Scientist: The target is a resolvase/invertase-type recombinase catalytic domain-containing protein.

Target sequence: MEGCIMERNERKPLRVAVYCRLARADGENIVLDAQREKLRVYAKEQGYAIVAEITEISSGLSLNRPGIRELCGLAHRRAMDAVLTVNLSRLGRNTGDVLHLVGKLKKQRVTIHTLQGNPLPAYRQIVRAMGHIKE

Starting nanobody, numbered sequentially: QVQLQESGGGLVQAGGSLRLSCAASGSLSSSSQLGWYRQAPGKQRELVAVITAEGTNYADSVKGRFTISRDNAKNTVYLQMDSLRPEDTAVYYCNAEKKGDVLVSYWGQGTQVTVSS

This is the structural model for those sequences.
């Protein structure tokens, strides 16, 4: 499938949901707006189609929050191909929880893209070294 | 959870008219900000028109030629485009912005409008 569709997939942009989070509001949301704009520029450079942009103020200590529920809803409805965020810590502050979320999204064919490549192998090594495996 | 689907694009001669429609699946309140944006090849996506509970606003380049409206019963927003010019050629995107505990902005997949001279 991939081999036969490689040329045709280059014509259809990857559908992405942009996700931004800041632990505390800065009054004018300058830092949060900067995350959003960096991700928009990156998506344009990569030829991604932004289908949703989610921004929230949250500590990130729990995955039970509106922004993550929105991401999961989009994944369940097959409305996106990937989540685009600055780094994995935007998704959550608990490394094991983030890996669980990533696995859940992957089962729904949703990948995670960050501005600095794919940090998942390093994340998995850290979780294994600490003995914190969440499934 | 909102999904947007644009329709009504196509090829039209300069001076002609088109009406774009954007059907929303899911819940949109009357206080949601709805809008149309466009993107020409090699250019940034730009605002065309926006409608809120407080009224409408338009890009200067389309004032007097384009009209945004919505039908809350049909969960649909429209862009009536009159006196079309070749520089209006672009992919037109529907946008819905929902404010609450989290800010979520939704985008449609776009519809092509081509205006020939």
């Amino acid at each position: 499938m991939e081999g036969c569709i490689m040329e045709r997939n280059e014509r259809k942009p990857l559908r992405v949901a942009v996700y931004c989070r800041l632990a505390r509001a800065d009054g004018e949301n300058i830092v949060l707006d900067a995350q959003r704009e960096k991700l928009r520029v990156y998506a344009k450079e990569q030829g991604y189609a932004i289908v949703a942009e989610i921004t929230e103020i949250s500590s990130g200590l729990s995955l039970n929050r509106p922004g993550i529920r929105e991401l999961c809803g989009l994944a369940h409805r097959r409305a996106m191909d990937a989540v685009l965020t600055v780094n994995l810590s935007r998704l959550g502050r608990n490394t094991g929880d983030v890996l669980h979320l990533v696995g859940k999204l992957k089962k729904q064919r949703v990948t995670i893209h960050t501005l600095q490549g794919n940090p998942l192998p390093a994340y998995r090594q850290i979780v294994r070294a600490m003995g914190h495996i969440k499934e | 959870q909102v999904q947007l689907q644009e329709s009504g694009g196509g090829l039209v001669q300069a001076g002609g008219s088109l009406r774009l429609s954007c059907a929303a699946s899911g819940s949109l309140s009357s206080s949601s900000q709805l809008g149309w944006y466009r993107q020409a090849p090699g250019k940034q996506r730009e605002l065309v028109a926006v409608i809120t509970a407080e009224g409408t606003n338009y890009a200067d380049s389309v004032k007097g030629r384009f009209t945004i409206s919505r039908d809350n019963a049909k969960n649909t927003v429209y862009l009536q485009m009159d006196s079309l010019r070749p520089e209006d050629t672009a992919v037109y995107y529907c946008n819905a912005e929902k404010k609450g505990d989290v800010l979520v902005s939704y985008w449609g997949q776009g519809t092509q409008v081509t205006v020939s001279s």

Colleague: Nothing here is measured; all structures and effects on binding are a model's predictions.

Scientist: What do L103I and S105G in the nanobody's CDR3 do?

Colleague: Predicted affinity falls sharply, and no reliable pose emerges. L103 and S105 originally make backbone hydrogen bonds with the target's T55 and E53, pairing with its strand. Glycine's flexibility may loosen that pairing, though either swap could be responsible.

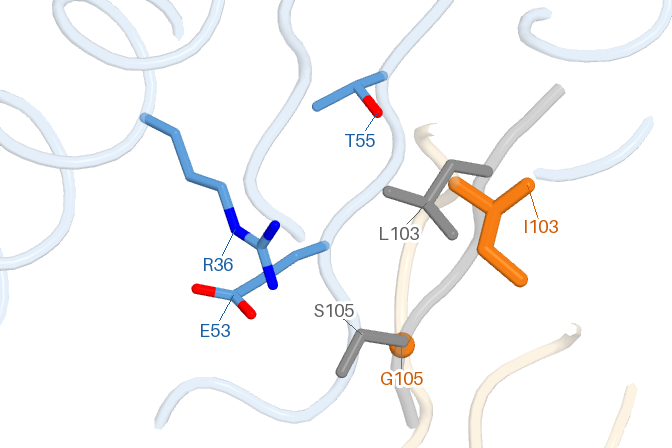
L103I and S105G are overlaid on the earlier pose near target R36, E53 and T55, with old side chains gray, new ones orange and target residues blue. Dashes in these pictures mark polar contacts in a single prediction; the text follows the consensus of the predictions, so the two can differ.

Scientist: How about L103F with Y106E?

Colleague: They are expected to reduce affinity greatly, leaving no dependable pose. In CDR3, Y106 hydrogen-bonds to and rests against E70 on a target helix. A glutamate could repel that acid instead.

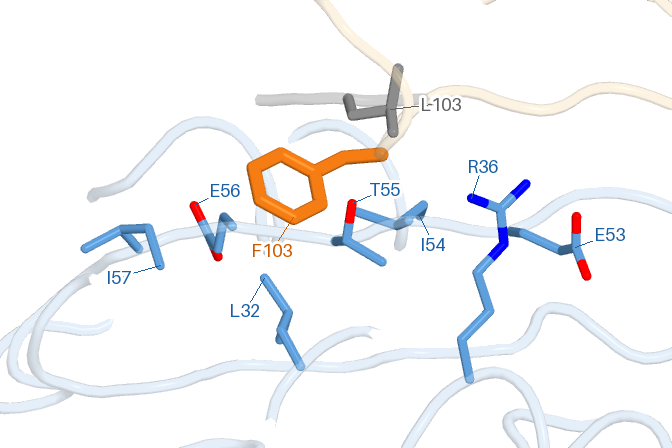
L103F is overlaid on the earlier pose near target R36, E53 and T55.

Scientist: And V104S with Y106L?

Colleague: Predicted affinity falls steeply, and the binder's placement becomes uncertain. V104 sits against target I54 and E70. Serine offers less nonpolar surface, and leucine cannot make tyrosine's hydrogen bond, so both may cost something.

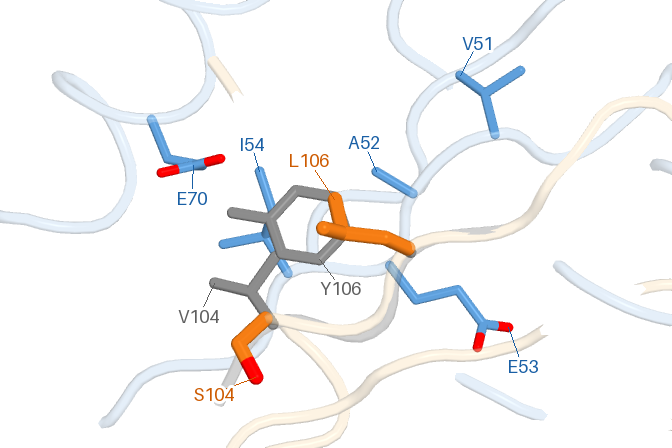
V104S and Y106L are overlaid on the earlier pose near target I54 and E70.

Scientist: Next come A53R in CDR2 and L103T.

Colleague: Predicted affinity rises, making this the incumbent. Binder position 53 has no lasting target contact before or after, and T103 keeps the backbone bond to target T55. Threonine suits strands, but the contacts don't explain the gain; framework residue W107 even loses its packing against target I50 and V51.

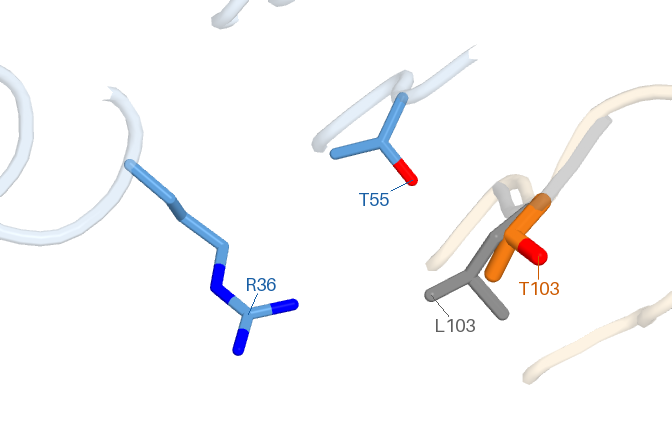
L103T is shown beside target R36 and T55.

Scientist: What about S31I in CDR1 and D101E in CDR3?

Colleague: This pair is expected to enhance affinity and is carried forward. Neither S31 nor I31 steadily touches the target. D101 grazes target E56 and I57, whereas E101 grazes only E56. W107 regains its packing against target V51, which may help, but neither swap can be credited alone.

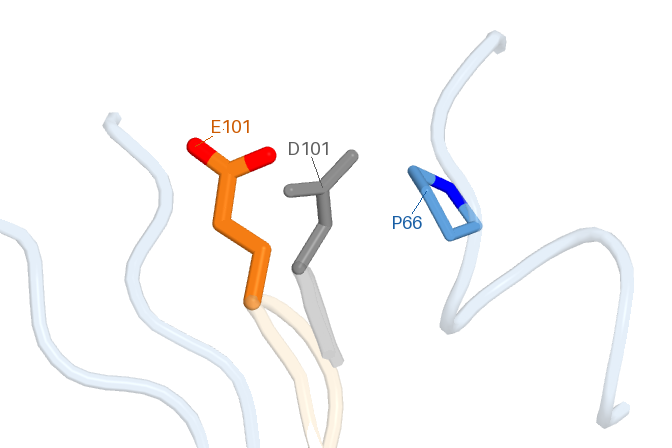
D101E is shown near target P66.

Scientist: Suppose the incumbent takes T103I and Y106L.

Colleague: Predicted affinity falls a long way. I103 preserves the backbone bond to target T55, but L106 gives up tyrosine's bond and packing with E70 and only brushes V51 and A52. The binder's Q1 also loses contact with target G73. Losing the tyrosine looks the likelier cause.

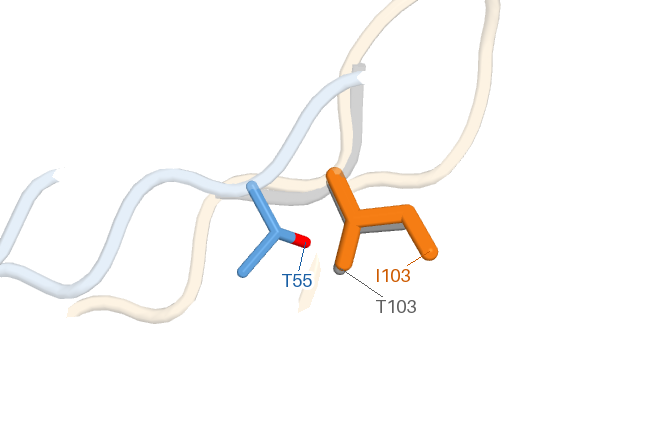
T103I is shown beside target T55.

Scientist: What happens with E101K and V104S?

Colleague: They are expected to reduce affinity. K101 only skims target T55, E56 and I57, forming no salt bridge, while S104 trades valine's packing on I54 and E70 for glancing contact. Y106 gains contact with target A52, but Q1 loses a hydrogen bond to E70. Serine is probably too small and polar here.

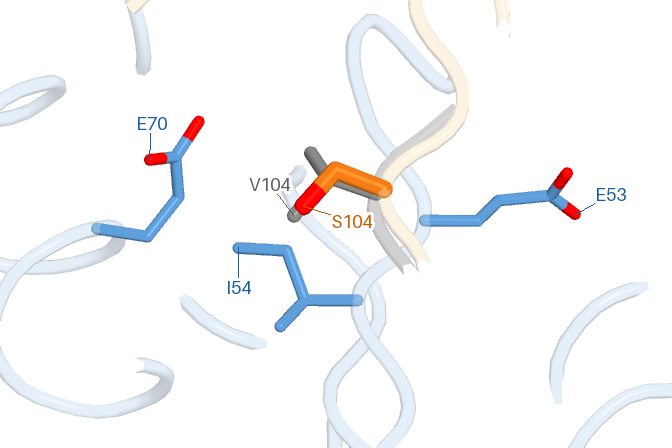
V104S is shown with target E53, I54 and E70.

Scientist: And V102H with S105V, both in CDR3?

Colleague: Predicted affinity falls. H102 lies against target E56 and P66 as valine does, and V105 retains the backbone bond to E53. A polar ring may suit the proline less well, but the unchanged contacts leave the cause open.

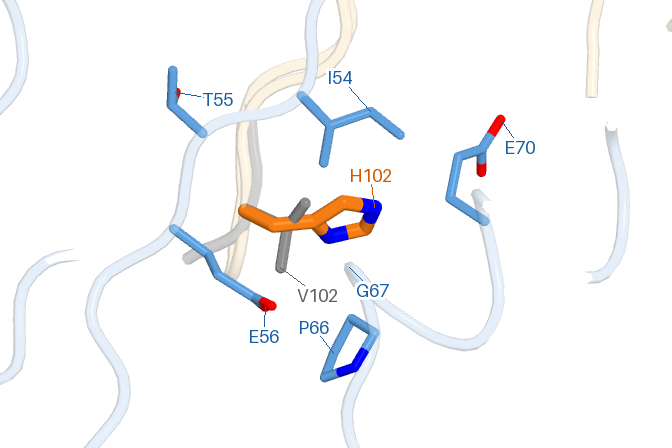
V102H is shown among target residues including E56 and P66.

Scientist: How do V102I and T103I fare?

Colleague: Predicted affinity rises, and both join the incumbent. I102 keeps the packing on target E56 and P66, perhaps covering them better with its extra carbon, and I103 keeps the backbone bond to T55. Isoleucine is thus tolerated at 103, which points further toward Y106L in the earlier round combining those two.

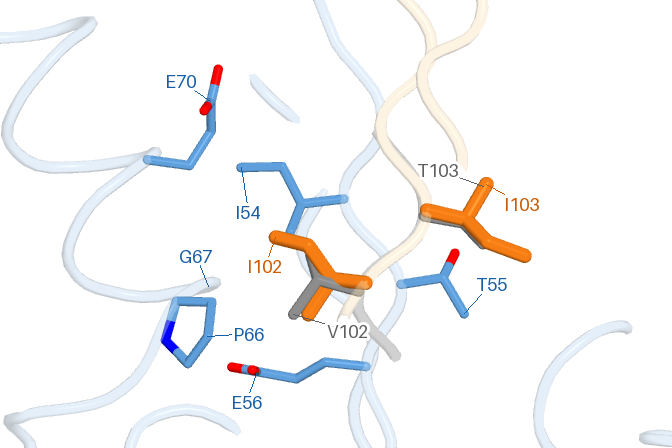
V102I and T103I are shown near target T55, E56 and P66.

Scientist: What follows from I103P and V104T?

Colleague: A large fall in predicted affinity, with no trustworthy pose. Proline lacks the backbone NH used in strand pairing, so it could disrupt the link to target T55. Threonine also brings a hydroxyl to where valine meets the target's nonpolar I54.

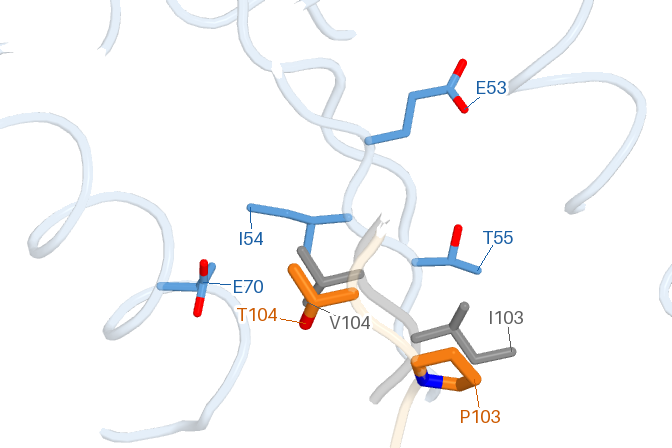
I103P and V104T are overlaid on the earlier pose near target I54, T55 and E70.

Scientist: Now S32T in CDR1 and K98R in CDR3?

Colleague: Together they are expected to enhance affinity, giving a new incumbent. Binder position 32 makes no steady contact either way. K98 forms a salt bridge with target E70, and R98 maintains it. Arginine's broad charged group may engage the acid better, though its share of the gain is unknown.

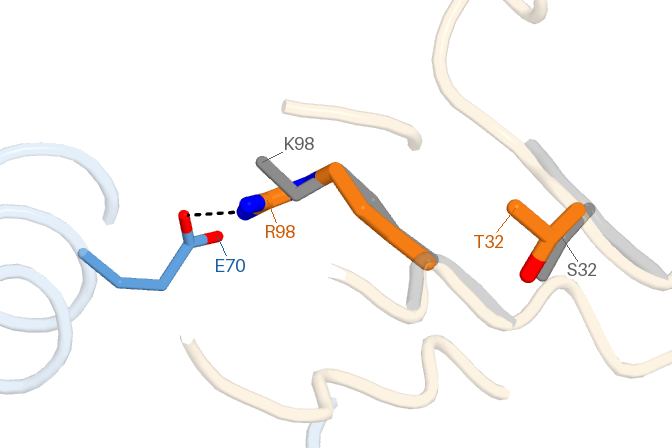
K98R and S32T are shown with target E70.

Scientist: What do I103F and Y106F do?

Colleague: Predicted affinity falls heavily. F103 still bonds through its backbone to target T55. F106, lacking the hydroxyl, loses the bond to E70 and leans on A52, while Q1 loses its packing on target L74. This suggests a ring alone is insufficient at 106, although F103 may contribute.

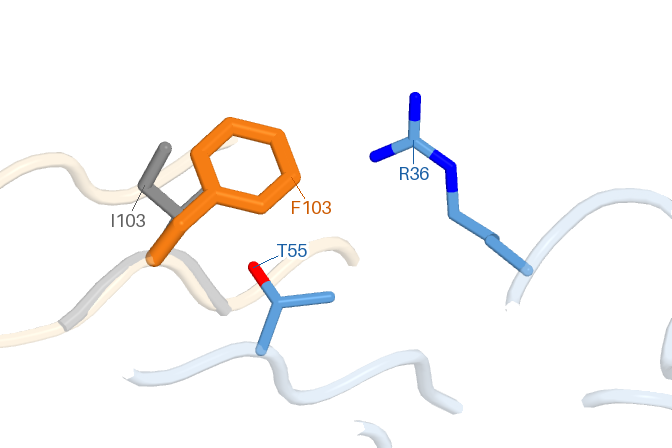
I103F is shown beside target R36 and T55.

Scientist: And R98P with I103G?

Colleague: They are expected to reduce affinity severely, and the model finds no convincing pose. Proline cannot form the salt bridge to target E70, and glycine may make the stretch paired with T55 too flexible.

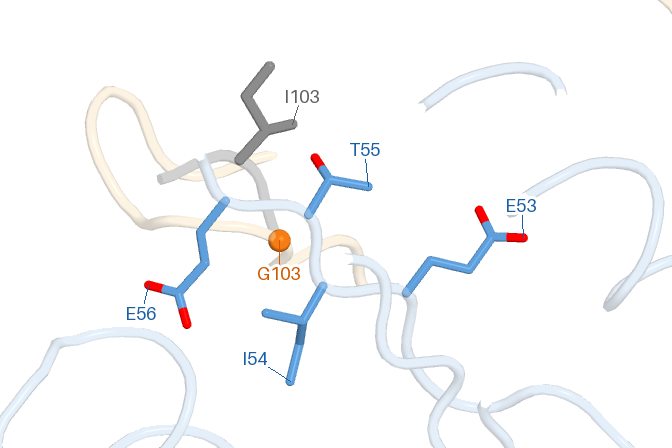
I103G is overlaid on the earlier pose near target E53, I54, T55 and E56.

Scientist: How about R98Y and Y106V?

Colleague: Predicted affinity falls drastically. Both residues lose their links to target E70: Y98 has no stable contact, and V106 just grazes V51 and A52. Packing of Q1 on target L74 and W107 on target E53 also disappears. Giving up two partners of that acid probably explains much of the loss.

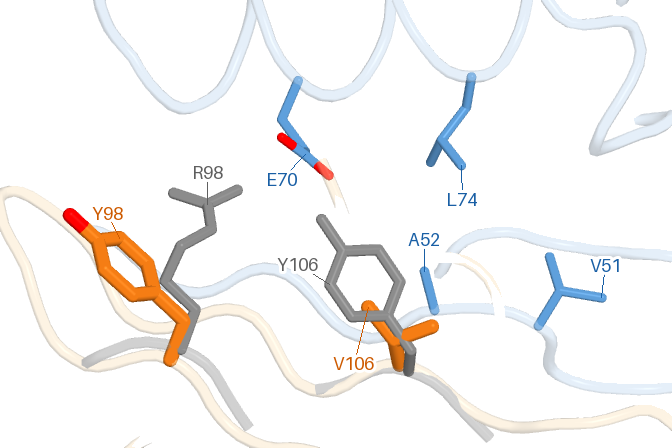
R98Y and Y106V are shown with target V51, A52, E70 and L74.

Scientist: What about R98K with V104T?

Colleague: Here predicted affinity falls far below the incumbent's. K98 preserves the salt bridge to target E70, while T104 keeps valine's contact with E70 but loses I54. Since lysine served in earlier incumbents, I suspect the polar threonine more, though reverting the arginine may matter too.

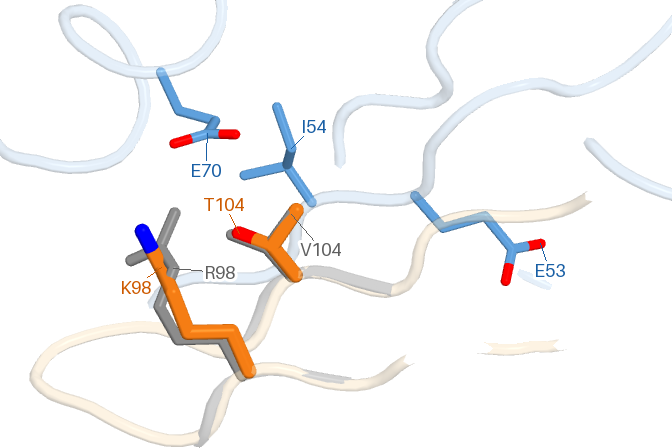
R98K and V104T are shown with target E53, I54 and E70.

Scientist: And S105V with Y106R?

Colleague: That combination is expected to reduce affinity substantially. V105 keeps the backbone bond to target E53. R106 gives up tyrosine's bond to E70, instead hydrogen-bonding to the backbone of V51 and resting on A52. It also sits near target R77, where like charges probably repel.

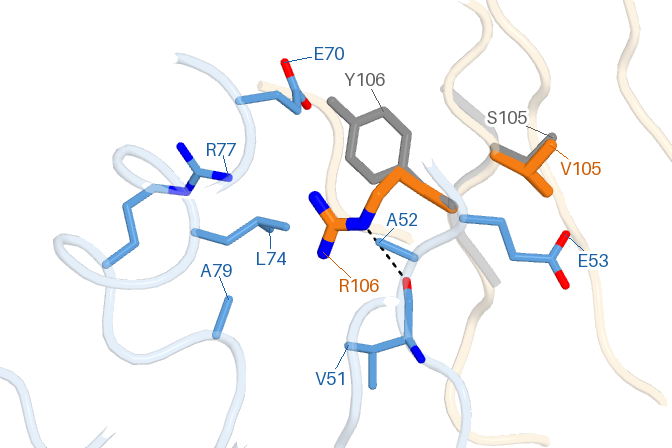
S105V and Y106R are shown near target V51, A52, E53, E70 and R77.

Scientist: Which design comes out best overall?

Colleague: The one carrying S31I, S32T, A53R, K98R, D101E, V102I and L103I. Its predicted affinity is far above the starting nanobody's, and its interface is modelled with confidence.

Final sequence: QVQLQESGGGLVQAGGSLRLSCAASGSLSSITQLGWYRQAPGKQRELVAVITREGTNYADSVKGRFTISRDNAKNTVYLQMDSLRPEDTAVYYCNAERKGEIIVSYWGQGTQVTVSS

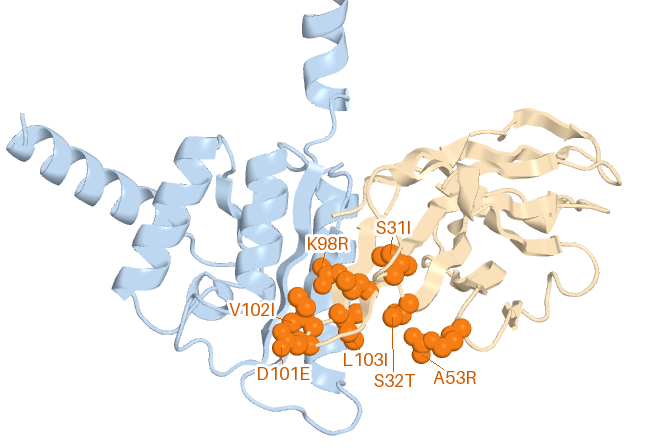
The final complex shows the target in pale blue, the binder in pale orange and side chains differing from the start as orange spheres.

Scientist: So what does this target want from a binder?

Colleague: The predictions favor an extended segment whose backbone at 103, 105 and 107 pairs with target T55, E53 and V51. Isoleucine, threonine and leucine are all accommodated at 103, and serine is the best-supported choice at 105. They favor nonpolar side chains alongside: isoleucine at 102 against target E56 and P66, and valine at 104 against I54 and E70. E101 also rests on target P66, while W107 packs on target I50 and E53 and hydrogen-bonds to the latter.

On the helix, target E70 is best met by a positive charge at 98, arginine in the best design, and hydrogen bonds from Y106 and Q1, which also touches target L74 and R77. Because the swaps come in pairs, individual preferences remain inferences. With that caveat, the predictions favor avoiding glycine or proline in the paired strand, polar residues at 104, loss of the charge at 98, and any of the tested replacements for tyrosine at 106.